# Minibinder variants against a sigma factor 70 region 4 protein

The target is an RNA polymerase sigma factor 70 region 4 type 2 domain-containing protein from Actinomycetota.

Target sequence: MITATGVMDDEQVYRLYARELTEYATTLVGPFDAADVVTEACLRAFGSKEWPRVTNQRAYLYRTVFTVANDHHRSTLSRRLREIRAAERVEVAPVEIDVDVLAAVERLSVQQRAAVYLTYWADLTPDDVAERMGVSVGAVKRHLARARKRLGEWLA

Starting binder: MSAKEIALIFAEYFQKRIQEAKKEVKKLKKKSKNNKKKQKKLKKLEKELDDVEEFFDEKKDKIFKNS

A model of the two together, with the target as the first chain:
Amino acid sequence: MITATGVMDDEQVYRLYARELTEYATTLVGPFDAADVVTEACLRAFGSKEWPRVTNQRAYLYRTVFTVANDHHRSTLSRRLREIRAAERVEVAPVEIDVDVLAAVERLSVQQRAAVYLTYWADLTPDDVAERMGVSVGAVKRHLARARKRLGEWLA
Amino acid sequence: MSAKEIALIFAEYFQKRIQEAKKEVKKLKKKSKNNKKKQKKLKKLEKELDDVEEFFDEKKDKIFKNS
């Protein structure tokens, strides 16, 4: 429900953006961890001192998802699967990727994946991408160049 | 490399990763059927995977329509 001033409360903001943020997070950390990354990002954003003064809530949430994803990637990939396996003594089969181009995407960094997604799927300008990643426009361009080079090497 | 080619590569990669994740969730649901908390978590994850799969399918279709 939108307030009389037109400012949405936190629950309304979450419901509005959670799906697209999950789509974004999936490209950063994979499908198993994406929902948890989005949940943590929203909780962090809504609890931050800056949140009441944020004018572009969508951009702020994307930035927070990127930050949480970057931290998540560095700590432990597939931790959720390991915890499930350990608790249930369930064998988790390795995910097999059988196409060379898919291996190239797998090797891209969180920063490179974010730059590609925001530029080519979300159709954002370099300035808008930089805002959502919390980096300079120059850094965005470098991430894109490296991603294009890596993907081009696999297709050449 | 064109923007269209990059978008298509990403769509196909994540479609495959999501389909693989759904298969693993189904295996975990079968092996964890006696754990009510884990069943709830896995069903929620399965729903999220279905939603994201639809997104990537729509993106891929949009790319083909514009070619």
């Amino acid at each position: 429900m939108i307030t009389a001033t037109g400012v949405m409360d936190d629950e309304q903001v979450y419901r509005l953006y959670a799906r697209e943020l999950t789509e974004y997070a999936t490209t950063l950390v994979g499908p198993f961890d994406a929902a948890d990354v989005v949940t943590e990002a929203c909780l962090r954003a809504f609890g931050s001192k800056e949140w009441p003064r944020v004018t572009n809530q969508r951009a702020y949430l994307y930035r927070t998802v990127f930050t949480v994803a970057n931290d998540h990637h560095r700590s432990t990939l597939s931790r959720r699967l390991r915890e499930i396996r350990a608790a249930e003594r369930v064998e988790v089969a390795p995910v097999e990727i059988d196409v060379d181009v898919l291996a190239a995407v797998e090797r891209l960094s969180v920063q490179q994946r974010a730059a590609v997604y925001l530029t080519y799927w979300a159709d954002l300008t370099p300035d808008d991408v930089a805002e959502r990643m919390g980096v300079s426009v120059g850094a965005v361009k470098r991430h894109l160049a490296r991603a294009r080079k890596r993907l081009g090497e696999w297709l050449a | 490399m064109s923007a269209k080619e990059i978008a298509l590569i990403f769509a196909e990669y994540f479609q495959k990763r999501i389909q693989e994740a759904k298969k693993e969730v189904k295996k975990l649901k079968k092996k964890s059927k006696n754990n009510k908390k884990k069943q709830k978590k896995l069903k929620k994850l399965e729903k999220e995977l279905d939603d994201v799969e639809e997104f990537f399918d729509e993106k891929k279709d949009k790319i083909f329509k514009n070619s």

Every structure and every effect on binding described here comes from computation, not from an experiment.

## Glutamate 12 to arginine, leucine 28 to phenylalanine, lysine 41 to glutamate

In the starting binder, Leu28 rests on the target's Ile84, while Glu12 and Lys41 only graze its Leu102 and Arg80, respectively. According to the prediction, these replacements make the binder better at holding the target, and the variant becomes the reference.

Arg12 now lies against the target's Val101, Phe28 meets its Ala87, and Glu41 has no stable partner. Extra nonpolar contact may help, but no single replacement can take the credit.

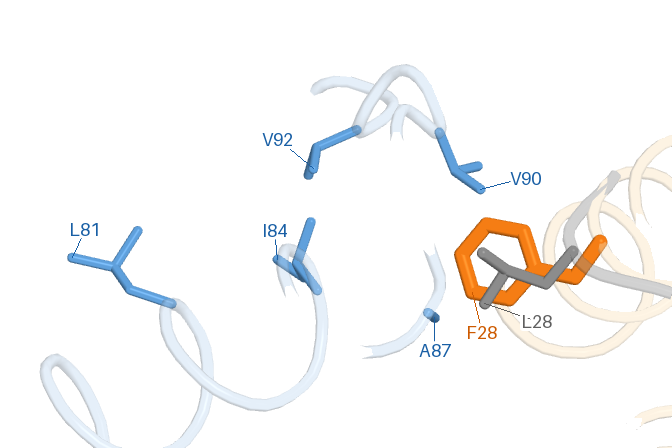
Leucine 28 to phenylalanine near the target's Leu81, Ile84 and Ala87, with the old side chain gray, the new one orange and target residues blue. These views use one predicted model apiece and draw its polar contacts as dashes; the text goes by what most predictions agree on, which may be fewer bonds.

## Tyrosine 13 to phenylalanine, lysine 27 to glutamate

The binder's Tyr13 sits against the target's Leu102, Val105 and Glu106, hydrogen bonding to that glutamate. Lys27 brushes the target's Glu91. The pair is likely an improvement, and both replacements carry forward.

Phe13 keeps the same neighbors without the hydrogen bond, suggesting that the ring matters more than the hydroxyl. Glu27 makes no lasting contact, and the binder's Phe28 picks up the target's Ile84. Either replacement could be responsible.

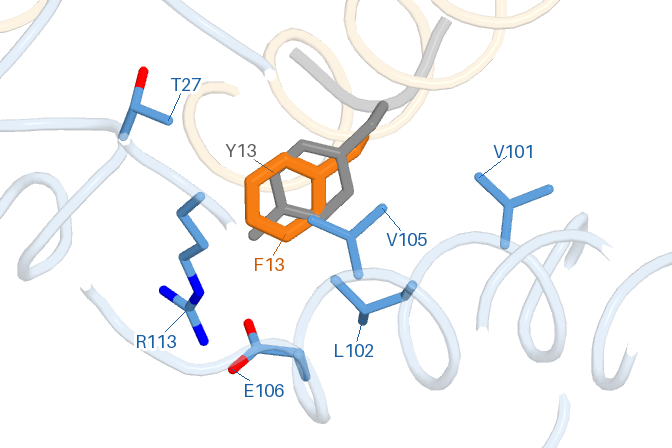
Tyrosine 13 to phenylalanine beside the target's Leu102, Val105 and Glu106.

## Isoleucine 6 to leucine, arginine 12 to glutamate, phenylalanine 55 to tryptophan

The binder's Ile6 lies against the target's Tyr120 and Arg148, Arg12 skims its Val101, and Phe55 covers its Arg19, Glu20 and Glu23. When these replacements enter the reference, predicted binding declines sharply, so they are dropped.

The complex can no longer be modelled reliably, which leaves no new contacts to interpret.

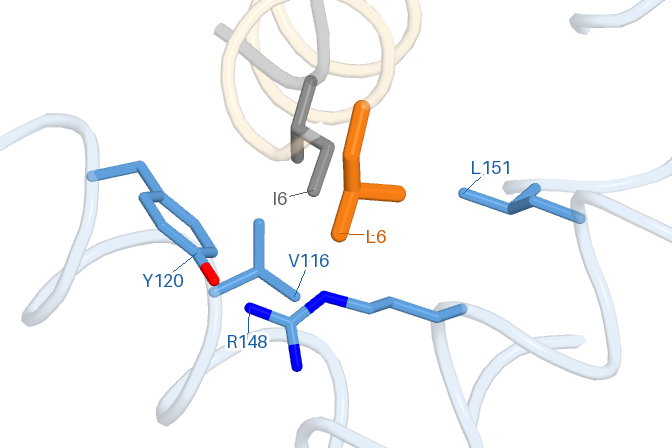
Isoleucine 6 to leucine near the target's Tyr120 and Arg148.

## Alanine 3 to valine, glutamate 58 to glycine, isoleucine 63 to valine

The binder's Ala3 touches the target's Tyr120, Glu58 just reaches its Arg19, and Ile63 leans on its Trp121. If I had to sum up the predicted effect, it'd be much worse. The reference stays.

No trustworthy binding arrangement emerges. Valine might crowd position 3, or glycine might loosen the binder's second helix, but both are guesses.

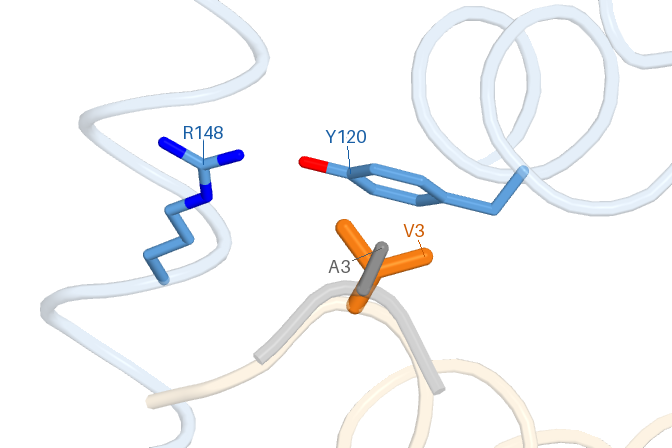
Alanine 3 to valine near the target's Tyr120 and Arg148.

## Isoleucine 6 to tyrosine, phenylalanine 14 to methionine, valine 25 to phenylalanine

The binder's Ile6 contacts the target's Tyr120 and Arg148, Phe14 rests on its Glu23 and Thr26, and Val25 grazes its Phe32. The computed binding call is a large loss, and nothing is kept.

The binder's placement becomes uncertain. The new rings may be too bulky, though losing the ring at position 14 could matter just as much.

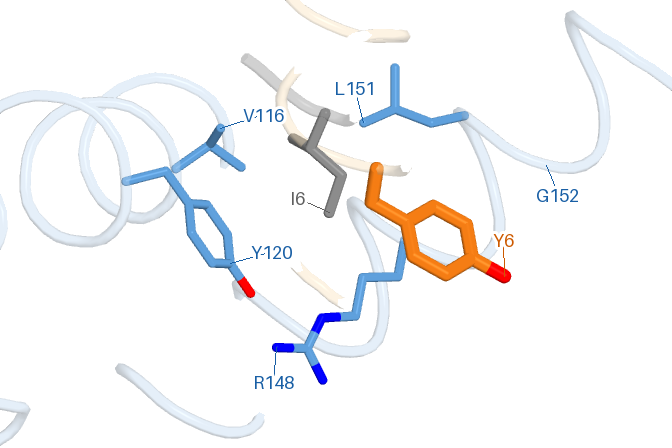
Isoleucine 6 to tyrosine among the target's Val116, Tyr120, Arg148 and Leu151.

## Glutamate 27 to arginine

The binder's Glu27 has no consistent partner on the target. According to the prediction, arginine here makes the binder worse at holding the target, so glutamate stays.

Arg27 finds no partner either, and the contacts don't explain the decline.

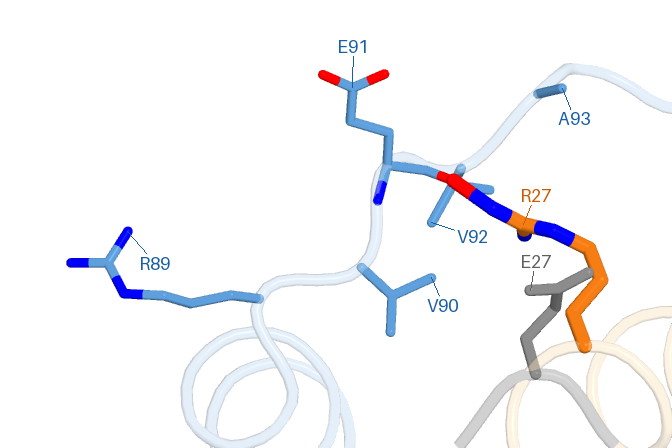
Glutamate 27 to arginine near the target's Arg89, Val90 and Glu91.

## Glutamate 24 to methionine

The binder's Glu24 lies against the target's Phe32. This replacement is likely a setback, and it is not kept.

Met24 retains that contact and adds the target's Leu81 and Arg85, so touching more residues is no guarantee of a gain. A negative charge may simply suit the neighborhood of Arg85 better.

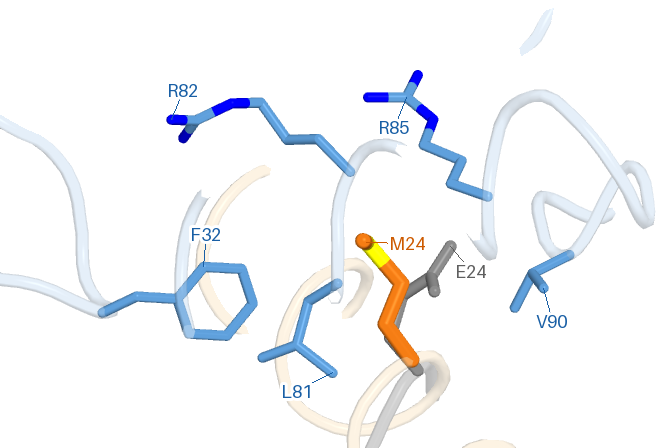
Glutamate 24 to methionine beside the target's Phe32, Leu81 and Arg85.

## Valine 52 to threonine

The binder's Val52 sits against the target's Thr22 and Glu23. When threonine is introduced, modelled binding improves, giving a new reference.

Thr52 only lightly touches the target's Thr22, Glu23 and Thr26. Threonine is about valine's size but carries a hydroxyl, which plausibly suits this polar patch, although no new hydrogen bond is evident.

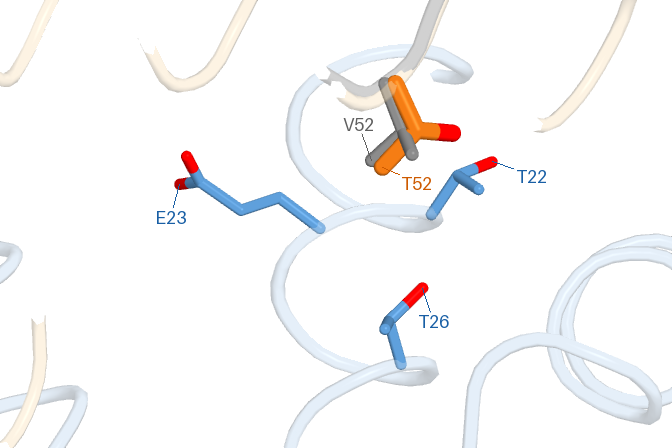
Valine 52 to threonine facing the target's Thr22, Glu23 and Thr26.

## Isoleucine 6 to methionine, phenylalanine 55 to leucine

The binder's Ile6 meets the target's Tyr120 and Arg148, while Phe55 spans its Arg19, Glu20 and Glu23. My short summary of the prediction is far worse, so both replacements are discarded.

Met6 reaches further, adding the target's Val116 and Leu151, while Leu55 loses its Glu20. The cost could come from methionine's flexibility, the missing ring, or both.

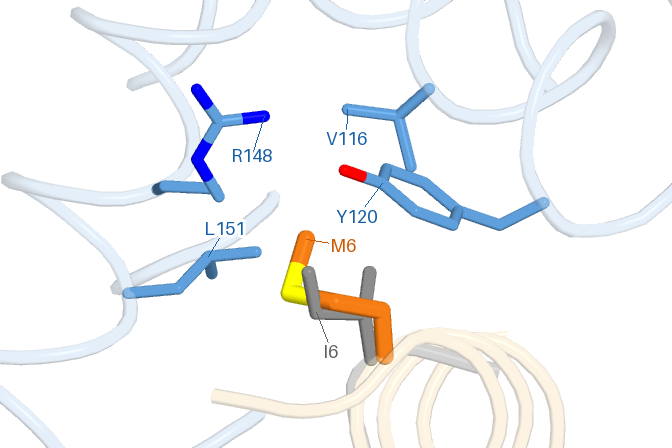
Isoleucine 6 to methionine among the target's Val116, Tyr120, Arg148 and Leu151.

## Phenylalanine 14 to asparagine

The binder's Phe14 rests on the target's Glu23 and Thr26. The predicted binding call is a heavy loss, and the reference is unchanged.

Asn14 hydrogen bonds to the target's Thr27 instead. The binder's nearby Phe10 also shifts, leaving the target's Tyr117 and Trp121 for its Val105, Leu108 and Arg113. The large ring at position 14 probably supports the surrounding packing in a way a small amide cannot.

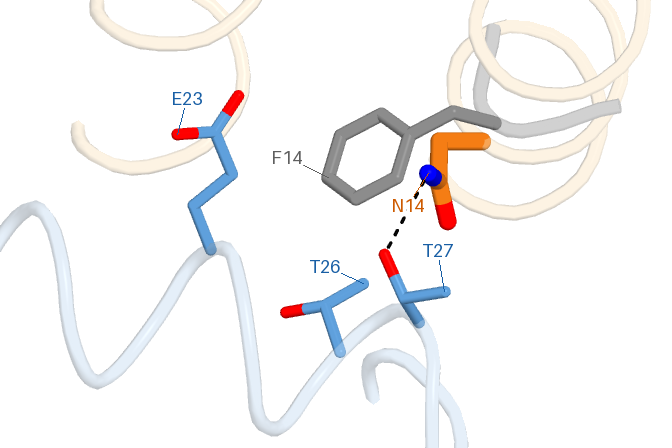
Phenylalanine 14 to asparagine near the target's Glu23, Thr26 and Thr27.

## Serine 32 to threonine, phenylalanine 55 to alanine, phenylalanine 56 to histidine

The binder's Ser32 has no regular target contact, Phe55 covers the target's Arg19, Glu20 and Glu23, and Phe56 leans on its Trp121. According to the prediction, this variant is far worse at holding the target, so it is set aside.

There is no dependable model of the complex. I suspect the loss of nonpolar surface at positions 55 and 56, but the replacements cannot be separated.

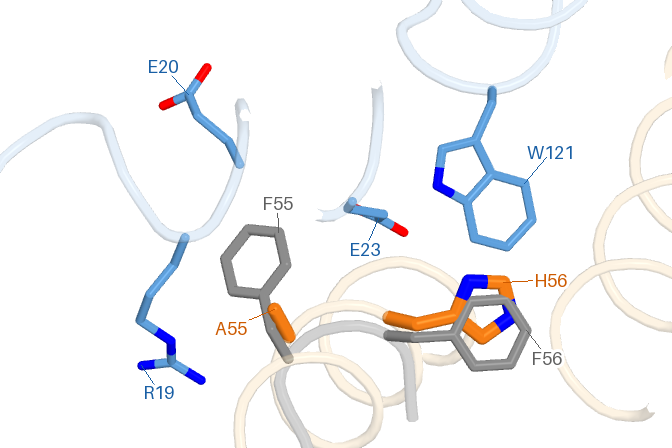
Phenylalanine 55 to alanine and phenylalanine 56 to histidine near the target's Arg19, Glu20, Glu23 and Trp121.

## Isoleucine 9 to tyrosine

The binder's Ile9 touches the target's Leu155. Tyrosine here is likely a major setback, and isoleucine stays.

Tyr9 touches the same leucine, so the contacts alone give no explanation. A long, polar-tipped ring may fit this nonpolar spot poorly.

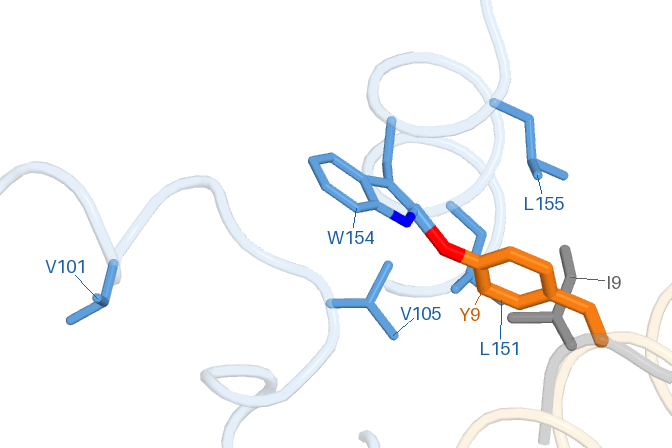
Isoleucine 9 to tyrosine near the target's Val101, Leu151 and Leu155.

## Leucine 45 to serine

The binder's Leu45 sits against the target's Phe32. When serine goes into the reference, predicted binding falls steeply, so leucine is retained.

Ser45 makes no sustained contact, and the binder's Glu24 loses the target's Phe32 as well. Serine is presumably too short and polar to cover that ring.

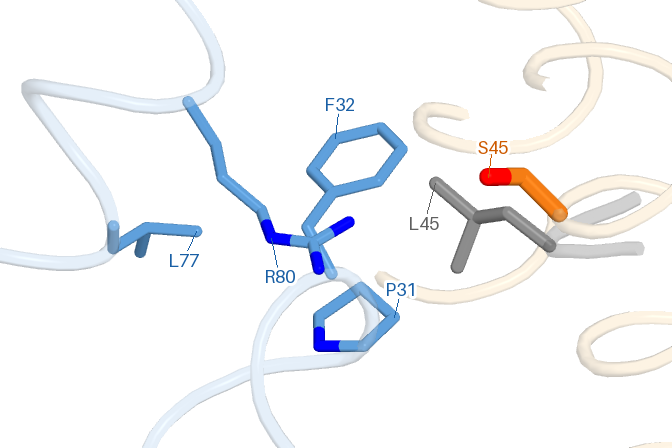
Leucine 45 to serine near the target's Pro31 and Phe32.

## Lysine 16 to serine

The binder's Lys16 lies against the target's Leu102. If I had to sum up the computed effect in a word, it'd be better. This variant becomes the reference.

Ser16 keeps that contact, adds the target's Ile97, and hydrogen bonds to the backbone of its Glu96 and Asp98. The short side chain probably lets this target loop settle close enough to meet the hydroxyl.

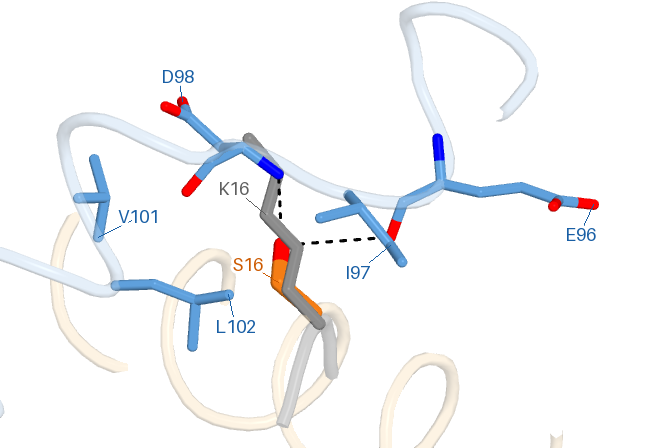
Lysine 16 to serine beside the target's Glu96, Ile97, Asp98 and Leu102.

## Glutamine 19 to lysine

The binder's Gln19 brushes the target's Glu96 and Ile97. The predicted binding call is essentially no change, so the reference keeps glutamine.

Lys19 lies against the target's Glu96 without forming a salt bridge, while the binder's Ser16 loses its hydrogen bond to that residue's backbone. The effects may cancel.

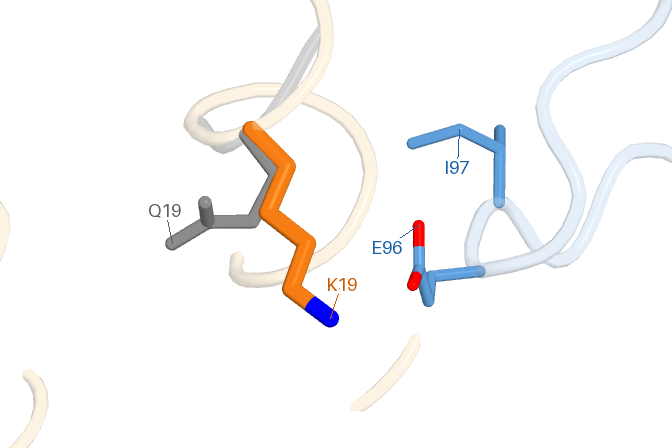
Glutamine 19 to lysine beside the target's Glu96 and Ile97.

## Phenylalanine 14 to methionine, alanine 21 to serine, phenylalanine 55 to leucine

The binder's Phe14 contacts the target's Glu23 and Thr26, Ala21 its Pro31 and Phe32, and Phe55 its Arg19, Glu20 and Glu23. According to the prediction, these replacements leave the binder much worse at holding the target, and none carries forward.

Met14 trades the target's Glu23 for Thr27, Ser21 keeps the same neighbors, and Leu55 holds only Arg19. Both lost rings used to cover the target's Glu23, a plausible cause, though the serine may contribute.

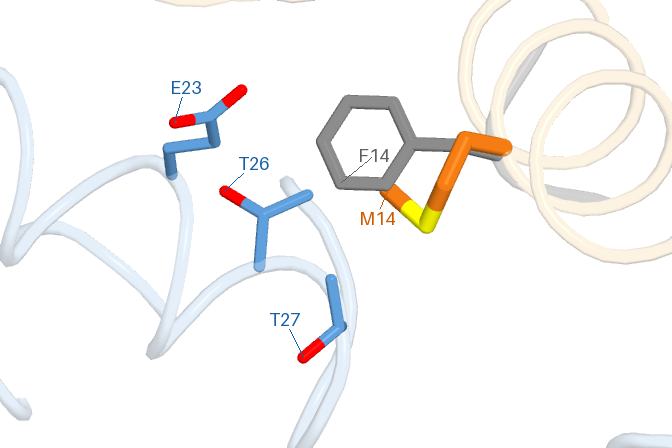
Phenylalanine 14 to methionine near the target's Glu23, Thr26 and Thr27.

## Alanine 7 to valine, arginine 12 to methionine, phenylalanine 56 to tyrosine

The binder's Ala7 skims the target's Tyr120 and Trp121, and Phe56 rests on that tryptophan. Arg12 by now forms a salt bridge with the target's Asp98 and touches its Val101. This set is likely a severe setback, and the reference stands.

No convincing complex is predicted. Crowding around the target's Trp121 and removal of the salt bridge are both possible causes.

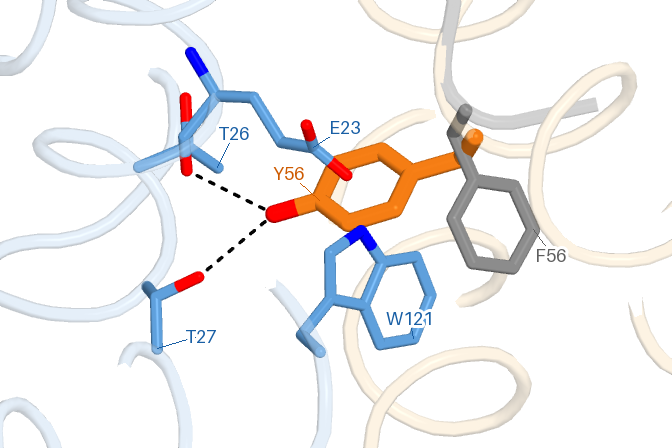
Phenylalanine 56 to tyrosine near the target's Thr26, Thr27 and Trp121.

## The best design and what the target wants

The best design is the reference established by lysine 16 to serine, which also carries Arg12, Phe13, Glu27, Phe28, Glu41 and Thr52. It is predicted to bind far better than the starting binder, with a confidently modelled interface.

Final binder: MSAKEIALIFARFFQSRIQEAKKEVKEFKKKSKNNKKKQKELKKLEKELDDTEEFFDEKKDKIFKNS

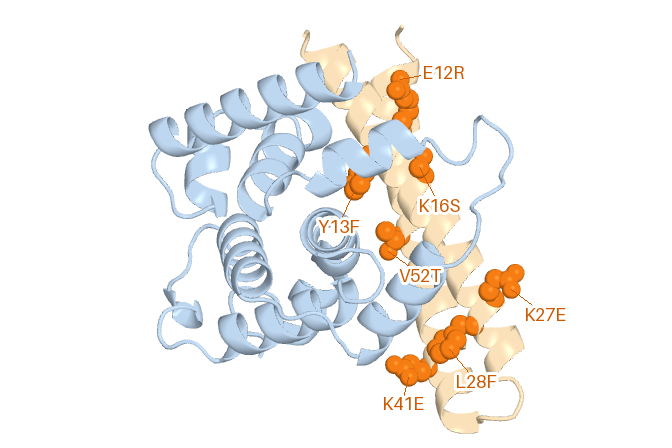
The final complex, with the target pale blue, the binder pale orange and side chains that differ from the start as orange spheres.

The predictions favor a largely nonpolar binder face. Single replacements support keeping Ile9 on the target's Leu155, Phe14 on its Glu23 and Thr26, and Leu45 on its Phe32. The final model also places the binder's Phe10 and Phe56 on Trp121, Phe13 on Leu102 and Val105, and Phe28 along the target helix from Leu77 to Ile84. Ile6 and Phe55 look worth keeping too, although they were only replaced in combinations.

Small hydroxyl side chains are favored at binder position 16, against the backbone of the target's Glu96 and Asp98, and at position 52, facing its polar Thr22, Glu23 and Thr26. Charge pairing completes the modelled interface: the binder's Arg12 and Arg17 meet the target's Asp98 and Glu106, its Glu20 and Glu24 meet Arg85, and its Glu54 and Glu58 meet Arg19.

The predictions argue against small polar residues at binder positions 14 and 45, tyrosine at 9, methionine at 24 and arginine at 27. They favor matching each patch in size and polarity over simply adding contacts.